The starting design was a 78-residue minibinder modelled against a DUF1847 domain-containing protein from a Bacteroidia bacterium. All structures and outcomes described here were computed, not measured.

Target sequence: MESEEKKIADAAAIYGYSREDLSTMEQARDAMRANEDRIAEIRAWAHNAGIKKIGIAHCAGLAKEATLVQELLSSEFDTLLAGCKVGRIKLDDLLNDGSQTLACNPIGQVKMLEKWGSQLNIVVGLCLGHDMIFNSHSHVPTTTLIVKDRKFKHNPMQALAQKQEL

Starting binder sequence: GYEEIIRENFPFLSEEMLQEFFGFLSPDDLEDIEIIAAADVKEKVPGGSKEEQEEVYLRAYVDELKNYFLVFEQQLAQ

This is the structural model for those sequences.
Amino acid sequence: MESEEKKIADAAAIYGYSREDLSTMEQARDAMRANEDRIAEIRAWAHNAGIKKIGIAHCAGLAKEATLVQELLSSEFDTLLAGCKVGRIKLDDLLNDGSQTLACNPIGQVKMLEKWGSQLNIVVGLCLGHDMIFNSHSHVPTTTLIVKDRKFKHNPMQALAQKQEL
Amino acid sequence: GYEEIIRENFPFLSEEMLQEFFGFLSPDDLEDIEIIAAADVKEKVPGGSKEEQEEVYLRAYVDELKNYFLVFEQQLAQ
Repeated sequence: MESEEKKIADAAAIYGYSREDLSTMEQARDAMRANEDRIAEIRAWAHNAGIKKIGIAHCAGLAKEATLVQELLSSEFDTLLAGCKVGRIKLDDLLNDGSQTLACNPIGQVKMLEKWGSQLNIVVGLCLGHDMIFNSHSHVPTTTLIVKDRKFKHNPMQALAQKQEL
Repeated sequence: GYEEIIRENFPFLSEEMLQEFFGFLSPDDLEDIEIIAAADVKEKVPGGSKEEQEEVYLRAYVDELKNYFLVFEQQLAQ
């Protein structure tokens, strides 16, 4: 690949874009699918990036949706689902609250996918806070497909529409 | 409550496995299931009879439980 000096030119130098950042943007533009969906765009981006392994981090409550995403990608990619209760740690061990139920474990999800060799992580419906933790610890390209919004069946655009006419 | 719903809809589970699944479900998970099931009732049968609303609620509740069960089952196989 080109030298670090060639990554610093025009506007990219002012804002600190790496060559990898610019490649991500170009490949995203090339992956745009005006009459298809976000899953088709992710598939095209990953294909163009030469990615072989895609991790899917999800909430247990969206296991069906995550499984469908995996099925749609598995014809071309190796995929792994990382459910939120990875490691079967108890909530009491994290929060000292007396509970013997299993905790959601976003760091465990990251580590499971990293150990497996994930090159792109897709986030499917992690709770607020858990998605923040996952995103801050993931060291590969990471994109959110579904945002958790329980009241609106994970469609926050519907929440916004209800608050005002769109 | 939720334990009765699970026993009725997952009758193939041994008592040991039922207790493991109960421990897999956090209070937050159960609240999530309740909120989503209530949202489904409001969407599908907002003016429905009590019986219609209860039927849609229970069906949505069980469908959500199946998501959690899928993850529970997968983690036991690993």

The binder lay mainly across target loops rich in lysine and arginine. On its second helix, E20 paired with target R88, and F24 rested against target K85 and L102. Its third helix presented a row of acids: D29 to target K85, D32 to target K148 and R150, and D40 and E43 to target K153. On its fourth helix, N67, Y68, L70 and V71 covered the target stretch from A60 to K64, while Q75 reached the backbone of target K85.

## Variant 1: position 32

D32→Q was predicted to diminish binding sharply. The aspartate had formed salt bridges with target K148 and R150, and without it the binder could not be placed reliably. Glutamine can form hydrogen bonds but carries no charge, so this basic patch probably needed an anionic partner.

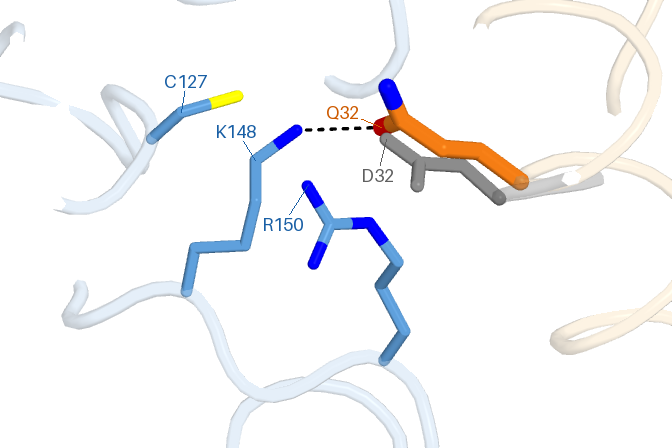
D32→Q beside target C127, K148 and R150, with the old side chain in gray, the new one in orange and target residues in blue. The close-ups each come from a single predicted structure, whose polar contacts are dashed; the discussion ignores those that don't recur across predictions.

## Variant 2: positions 36 and 72

Together, I36→N and F72→L were predicted to be harmful, and the binder's placement became uncertain. Binder I36 had leaned against target R150, a contact that polar asparagine may have suited less well. Binder F72 had no persistent target contact but could have supported the fold, so either change might have been responsible.

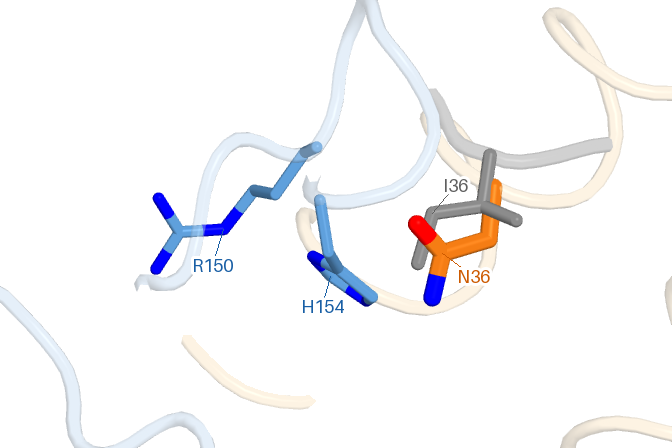
I36→N near target R150 and H154, with the variant superimposed on the earlier pose.

## Variant 3: positions 24, 27 and 40

The combination of F24→R, P27→G and D40→S was predicted to be very harmful. No dependable pose emerged, and each change offered a possible reason. Arginine put positive charge where the phenyl ring had met target K85 and L102, glycine removed the proline's contact with target T101, and serine could not replace the salt bridge to target K153.

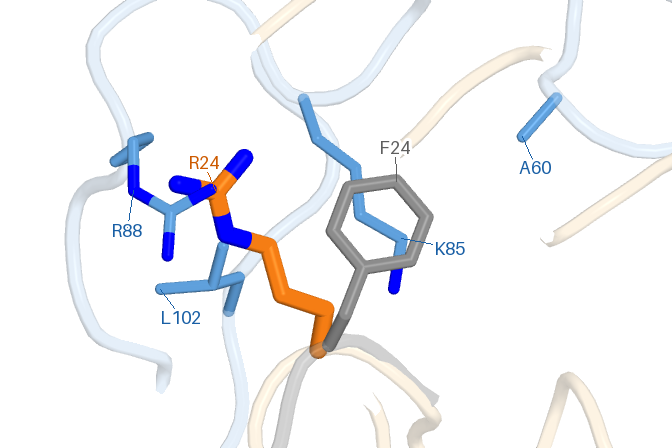
F24→R among target A60, K85, R88 and L102, with the variant overlaid on the earlier pose.

## Variant 4: positions 29 and 68

A large loss of binding was predicted for D29→Y with Y68→M. The first change removed the acid paired with target K85, and the second replaced the ring covering target A60 and G61 with a flexible chain. The resulting complex was too uncertain to reveal new contacts.

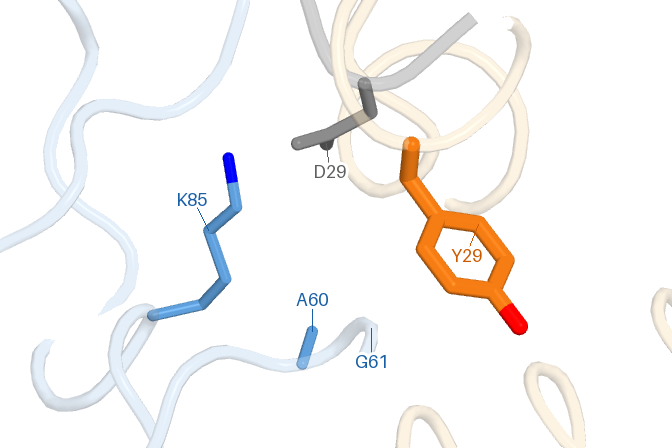
D29→Y with target A60, G61 and K85.

## Variant 5: position 29

On its own, D29→Y was also predicted to be very harmful, again leaving no reliable pose. The methionine of the previous variant was therefore not needed for a large loss. Tyrosine is bulky and neutral, and it presumably crowded the site, left target K85 without its counter-charge, or both.

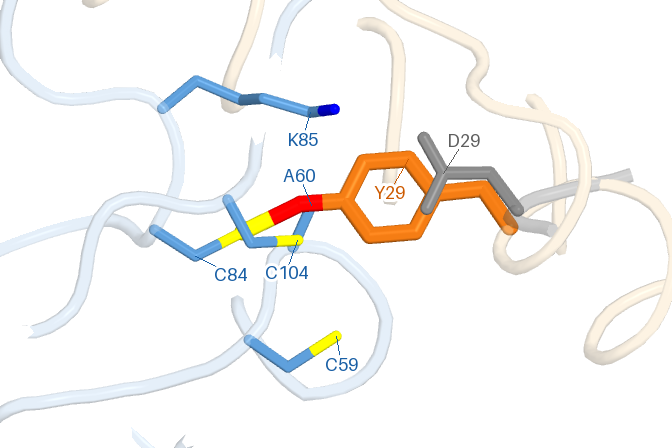
D29→Y beside target C59, A60, C84, K85 and C104.

## Variant 6: position 64

E64→R was predicted to boost binding. The binder's glutamate had only grazed target G61, whereas arginine hydrogen-bonded to that residue's backbone and formed a salt bridge with target E65. Positive charge evidently suited this acidic spot on a largely basic surface. Binder N67 exchanged its hydrogen bond to target G61 for one to the A63 backbone and met L62, while binder A39 gained contact with target K153. This variant became the current lead.

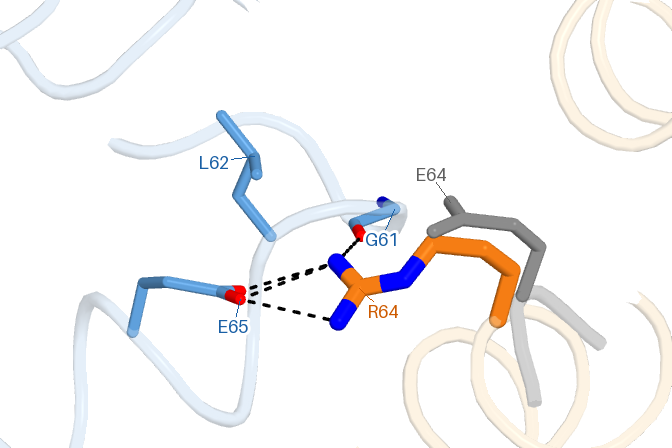
E64→R with target G61, L62 and E65.

## Variant 7: position 68

Y68→F was predicted to be harmless, with no appreciable gain, and was not retained. Phenylalanine covered target A60 and G61 as tyrosine had, suggesting that the ring supplied the contact and the hydroxyl added little.

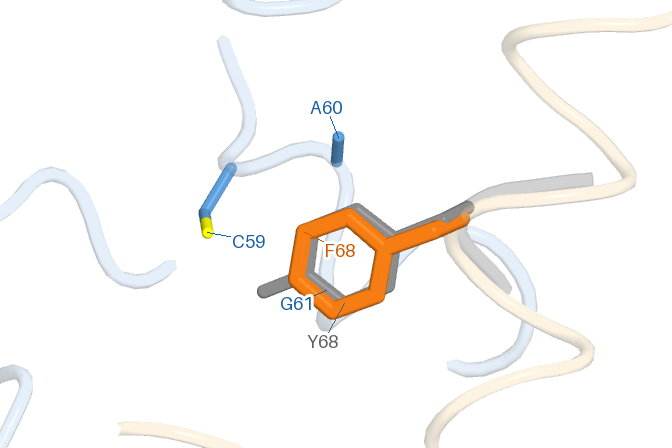
Y68→F against target C59, A60 and G61.

## Variant 8: position 63

Reversing a charge with D63→R was predicted to diminish binding. In the current lead, the aspartate formed a salt bridge with target K64. Arginine, likely repelled by that lysine, found no lasting partner. Binder N67 also lost its contacts with target L62 and A63 and returned to bonding with the G61 backbone.

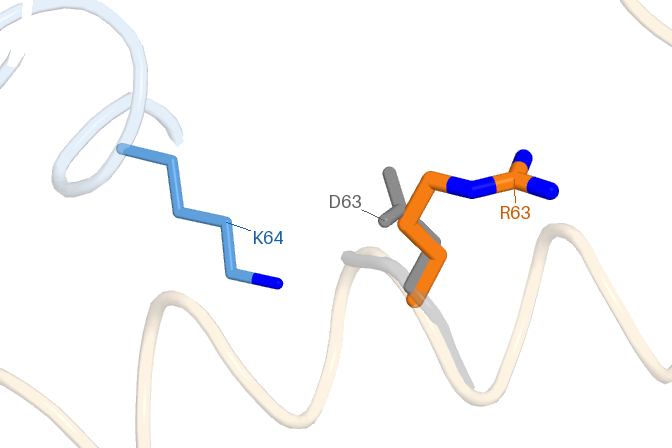
D63→R near target K64.

## Variant 9: positions 3, 64 and 75

E3→K, R64→A and Q75→L were jointly predicted to be harmful. Binder position 3 stayed clear of the target, while alanine gave up the arginine's bonds to target G61 and E65. Leucine lay against target K85 and R88 but lacked the glutamine's hydrogen bond to the K85 backbone. The lost polar contacts were a plausible cause, though no single change was isolated.

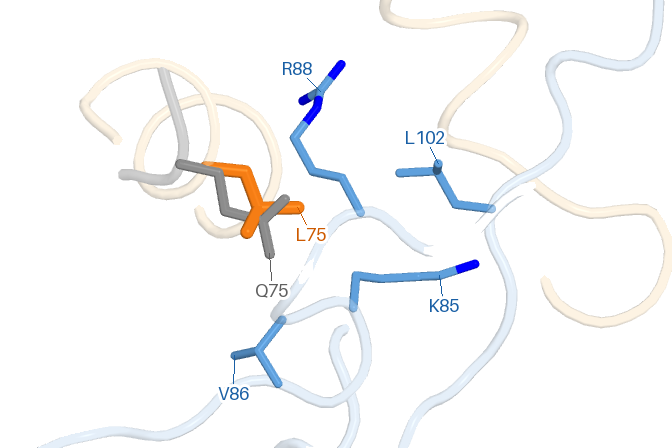
Q75→L among target K85, V86, R88 and L102.

## Variant 10: positions 25, 39 and 63

Combining L25→T, A39→E and D63→E was predicted to diminish binding greatly. The glutamates seemed well matched, with E39 gaining a salt bridge to target K153 and E63 preserving the one to target K64. Threonine lost the leucine's faint contacts with target K85 and T101. The whole binder shifted, however, breaking the hydrogen bond from F24 to target K85 and separating I36 from target R150. Local charge pairing did not explain that movement.

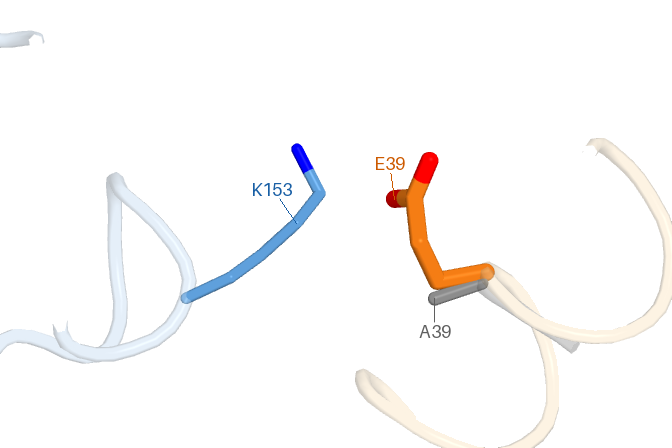
A39→E beside target K153, with the old binder superimposed on the new pose.

## Variant 11: positions 27, 39 and 68

Predicted binding was essentially unchanged by P27→N, A39→E and Y68→W, so the current lead stood. Asparagine lost the proline's contact with target T101, glutamate paired with target K151 in place of touching K153, and tryptophan still covered target A60 and G61. Gains and losses may have cancelled, but the site appeared to accommodate a larger ring.

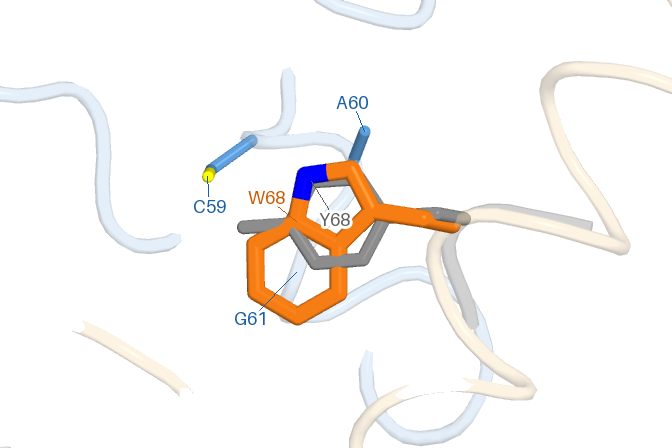
Y68→W against target C59, A60 and G61.

## Variant 12: positions 27, 68 and 70

P27→N, Y68→G and L70→V were together predicted to be very harmful. Glycine left target A60 and G61 without their aromatic cover, and valine no longer reached target A63. The binder moved, losing contacts with target L102, R150 and K153 while making others. Since P27→N had been tolerated in the previous combination, the smaller side chains on the fourth helix were the likelier cause, perhaps compounded by glycine's tendency to destabilize helices.

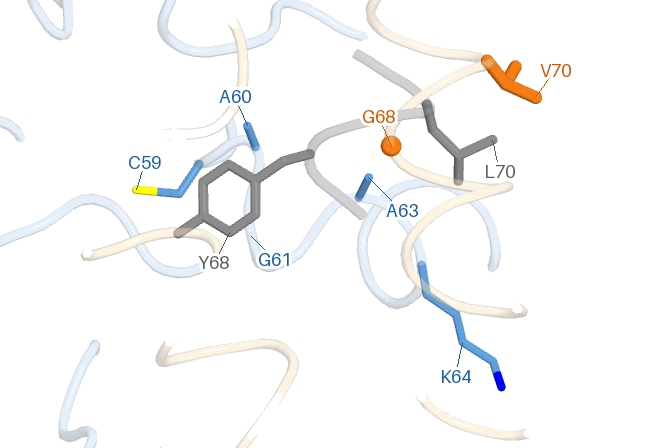
Y68→G and L70→V near target C59, A60, G61, A63 and K64.

## Variant 13: positions 25 and 63

Pairing L25→E with D63→R was predicted to diminish binding severely and yielded no trustworthy pose. The arginine again removed the salt bridge to target K64. That change alone had been less damaging, implicating the glutamate too, although the leucine it replaced had only brushed target K85 and T101.

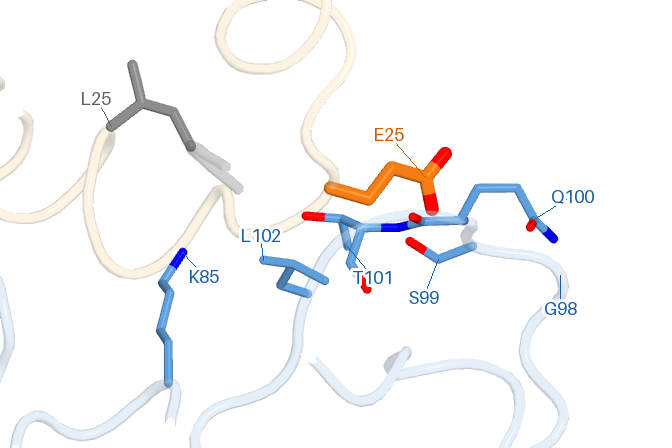
L25→E near target K85, T101 and L102, with the variant overlaid on the earlier pose.

## Variant 14: positions 36, 74 and 75

I36→F, Q74→R and Q75→E were predicted to be helpful as a group. Phenylalanine met target K153 and H154, whereas isoleucine had met R150. Arginine brought a previously unengaged position into the interface, hydrogen-bonding to target H58 and resting against L81. Glutamate traded the glutamine's contacts with target K85 for a salt bridge to R88. These additions apparently outweighed the losses, including that between binder P27 and target T101, although credit could not be divided. All three changes entered the current lead.

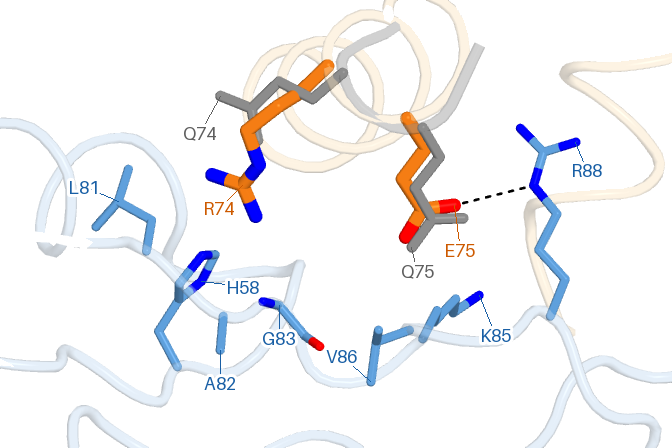
Q74→R and Q75→E with target H58, L81, K85 and R88.

## Variant 15: positions 67 and 71

N67→S with V71→A was predicted to boost binding. Serine hydrogen-bonded to the backbone of target G61 as well as A63 and K64, and alanine preserved the valine's contact with target A60. The smaller side chains may have let the binder settle closer, since its F24 now reached A60 too. Binder R74 switched its hydrogen bond from target H58 to T67, and binder E75 lost its salt bridge to target R88. Both changes were carried forward.

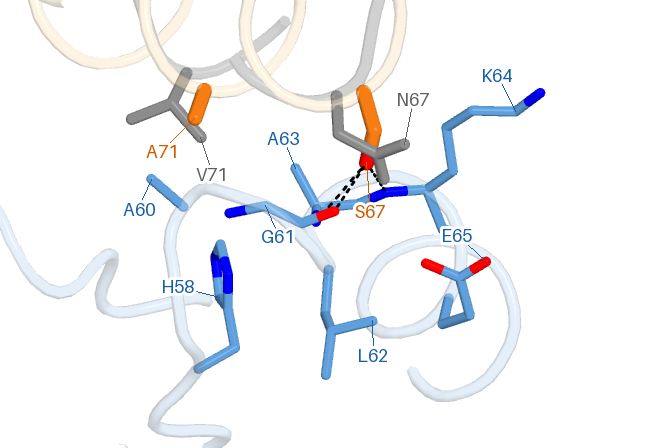
N67→S and V71→A along target A60, G61, A63 and K64.

## Variant 16: position 25

L25→E alone was predicted to be very harmful and was discarded. Leucine had grazed target K85 and glutamate grazed T101, too small a difference to explain the result. Yet the binder shifted toward target R150, and its F36, D40 and E43 lost hold of target K153. Every variant with a polar replacement here had fared very poorly, suggesting that this loop leucine helped maintain the binder's shape.

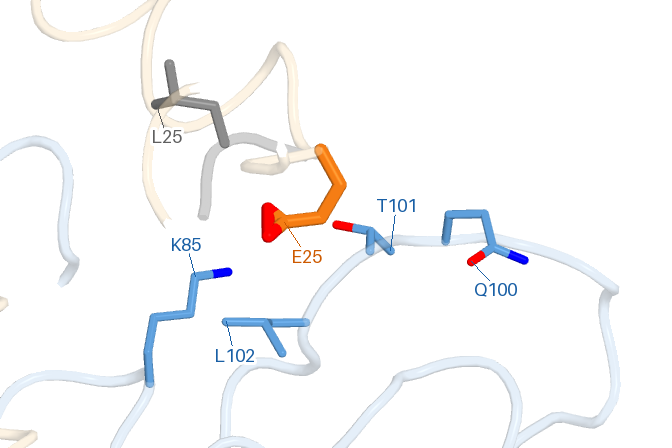
L25→E beside target K85, Q100, T101 and L102.

## The final design

The best design was variant 15, carrying I36→F, E64→R, N67→S, V71→A, Q74→R and Q75→E. It was predicted to bind far better than the starting design, with a confidently modelled interface.

Final binder sequence: GYEEIIRENFPFLSEEMLQEFFGFLSPDDLEDIEIFAAADVKEKVPGGSKEEQEEVYLRAYVDRLKSYFLAFERELAQ

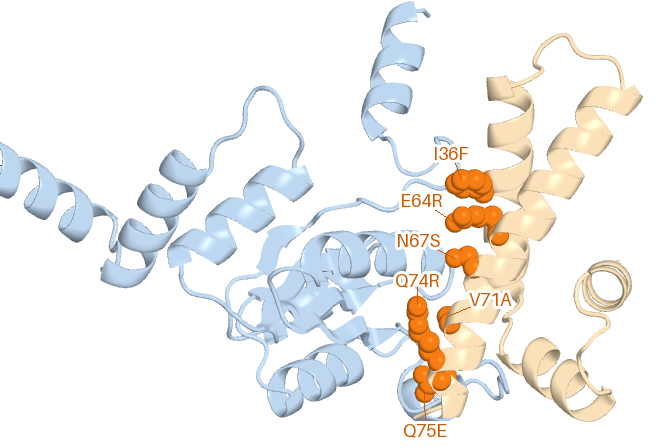
The final complex, with the target in pale blue, the binder in pale orange and side chains differing from the start as orange spheres.

The predictions favored acids facing the target's basic residues. Single changes supported D29 against target K85, D32 against R150 and D63 against K64, while binder E20, D40 and E43 maintained pairings with target R88 and K153. Opposite target E65, the preference reversed to arginine at binder position 64.

Around target A60 to K64, the models favored an aromatic ring at binder position 68, retention of L70, and the small pair S67 and A71, with serine bonding to exposed backbone. Binder F24 supplied nonpolar contact with target A60 and K85. Binder F36, R74 and E75 extended the interface toward target H154, L81 and R88, respectively, but were supported only as a group.

The predictions argued against neutralizing or reversing the paired acids, trimming binder positions 68 and 70 together, and putting a polar residue in place of L25, however slight its contact with the target.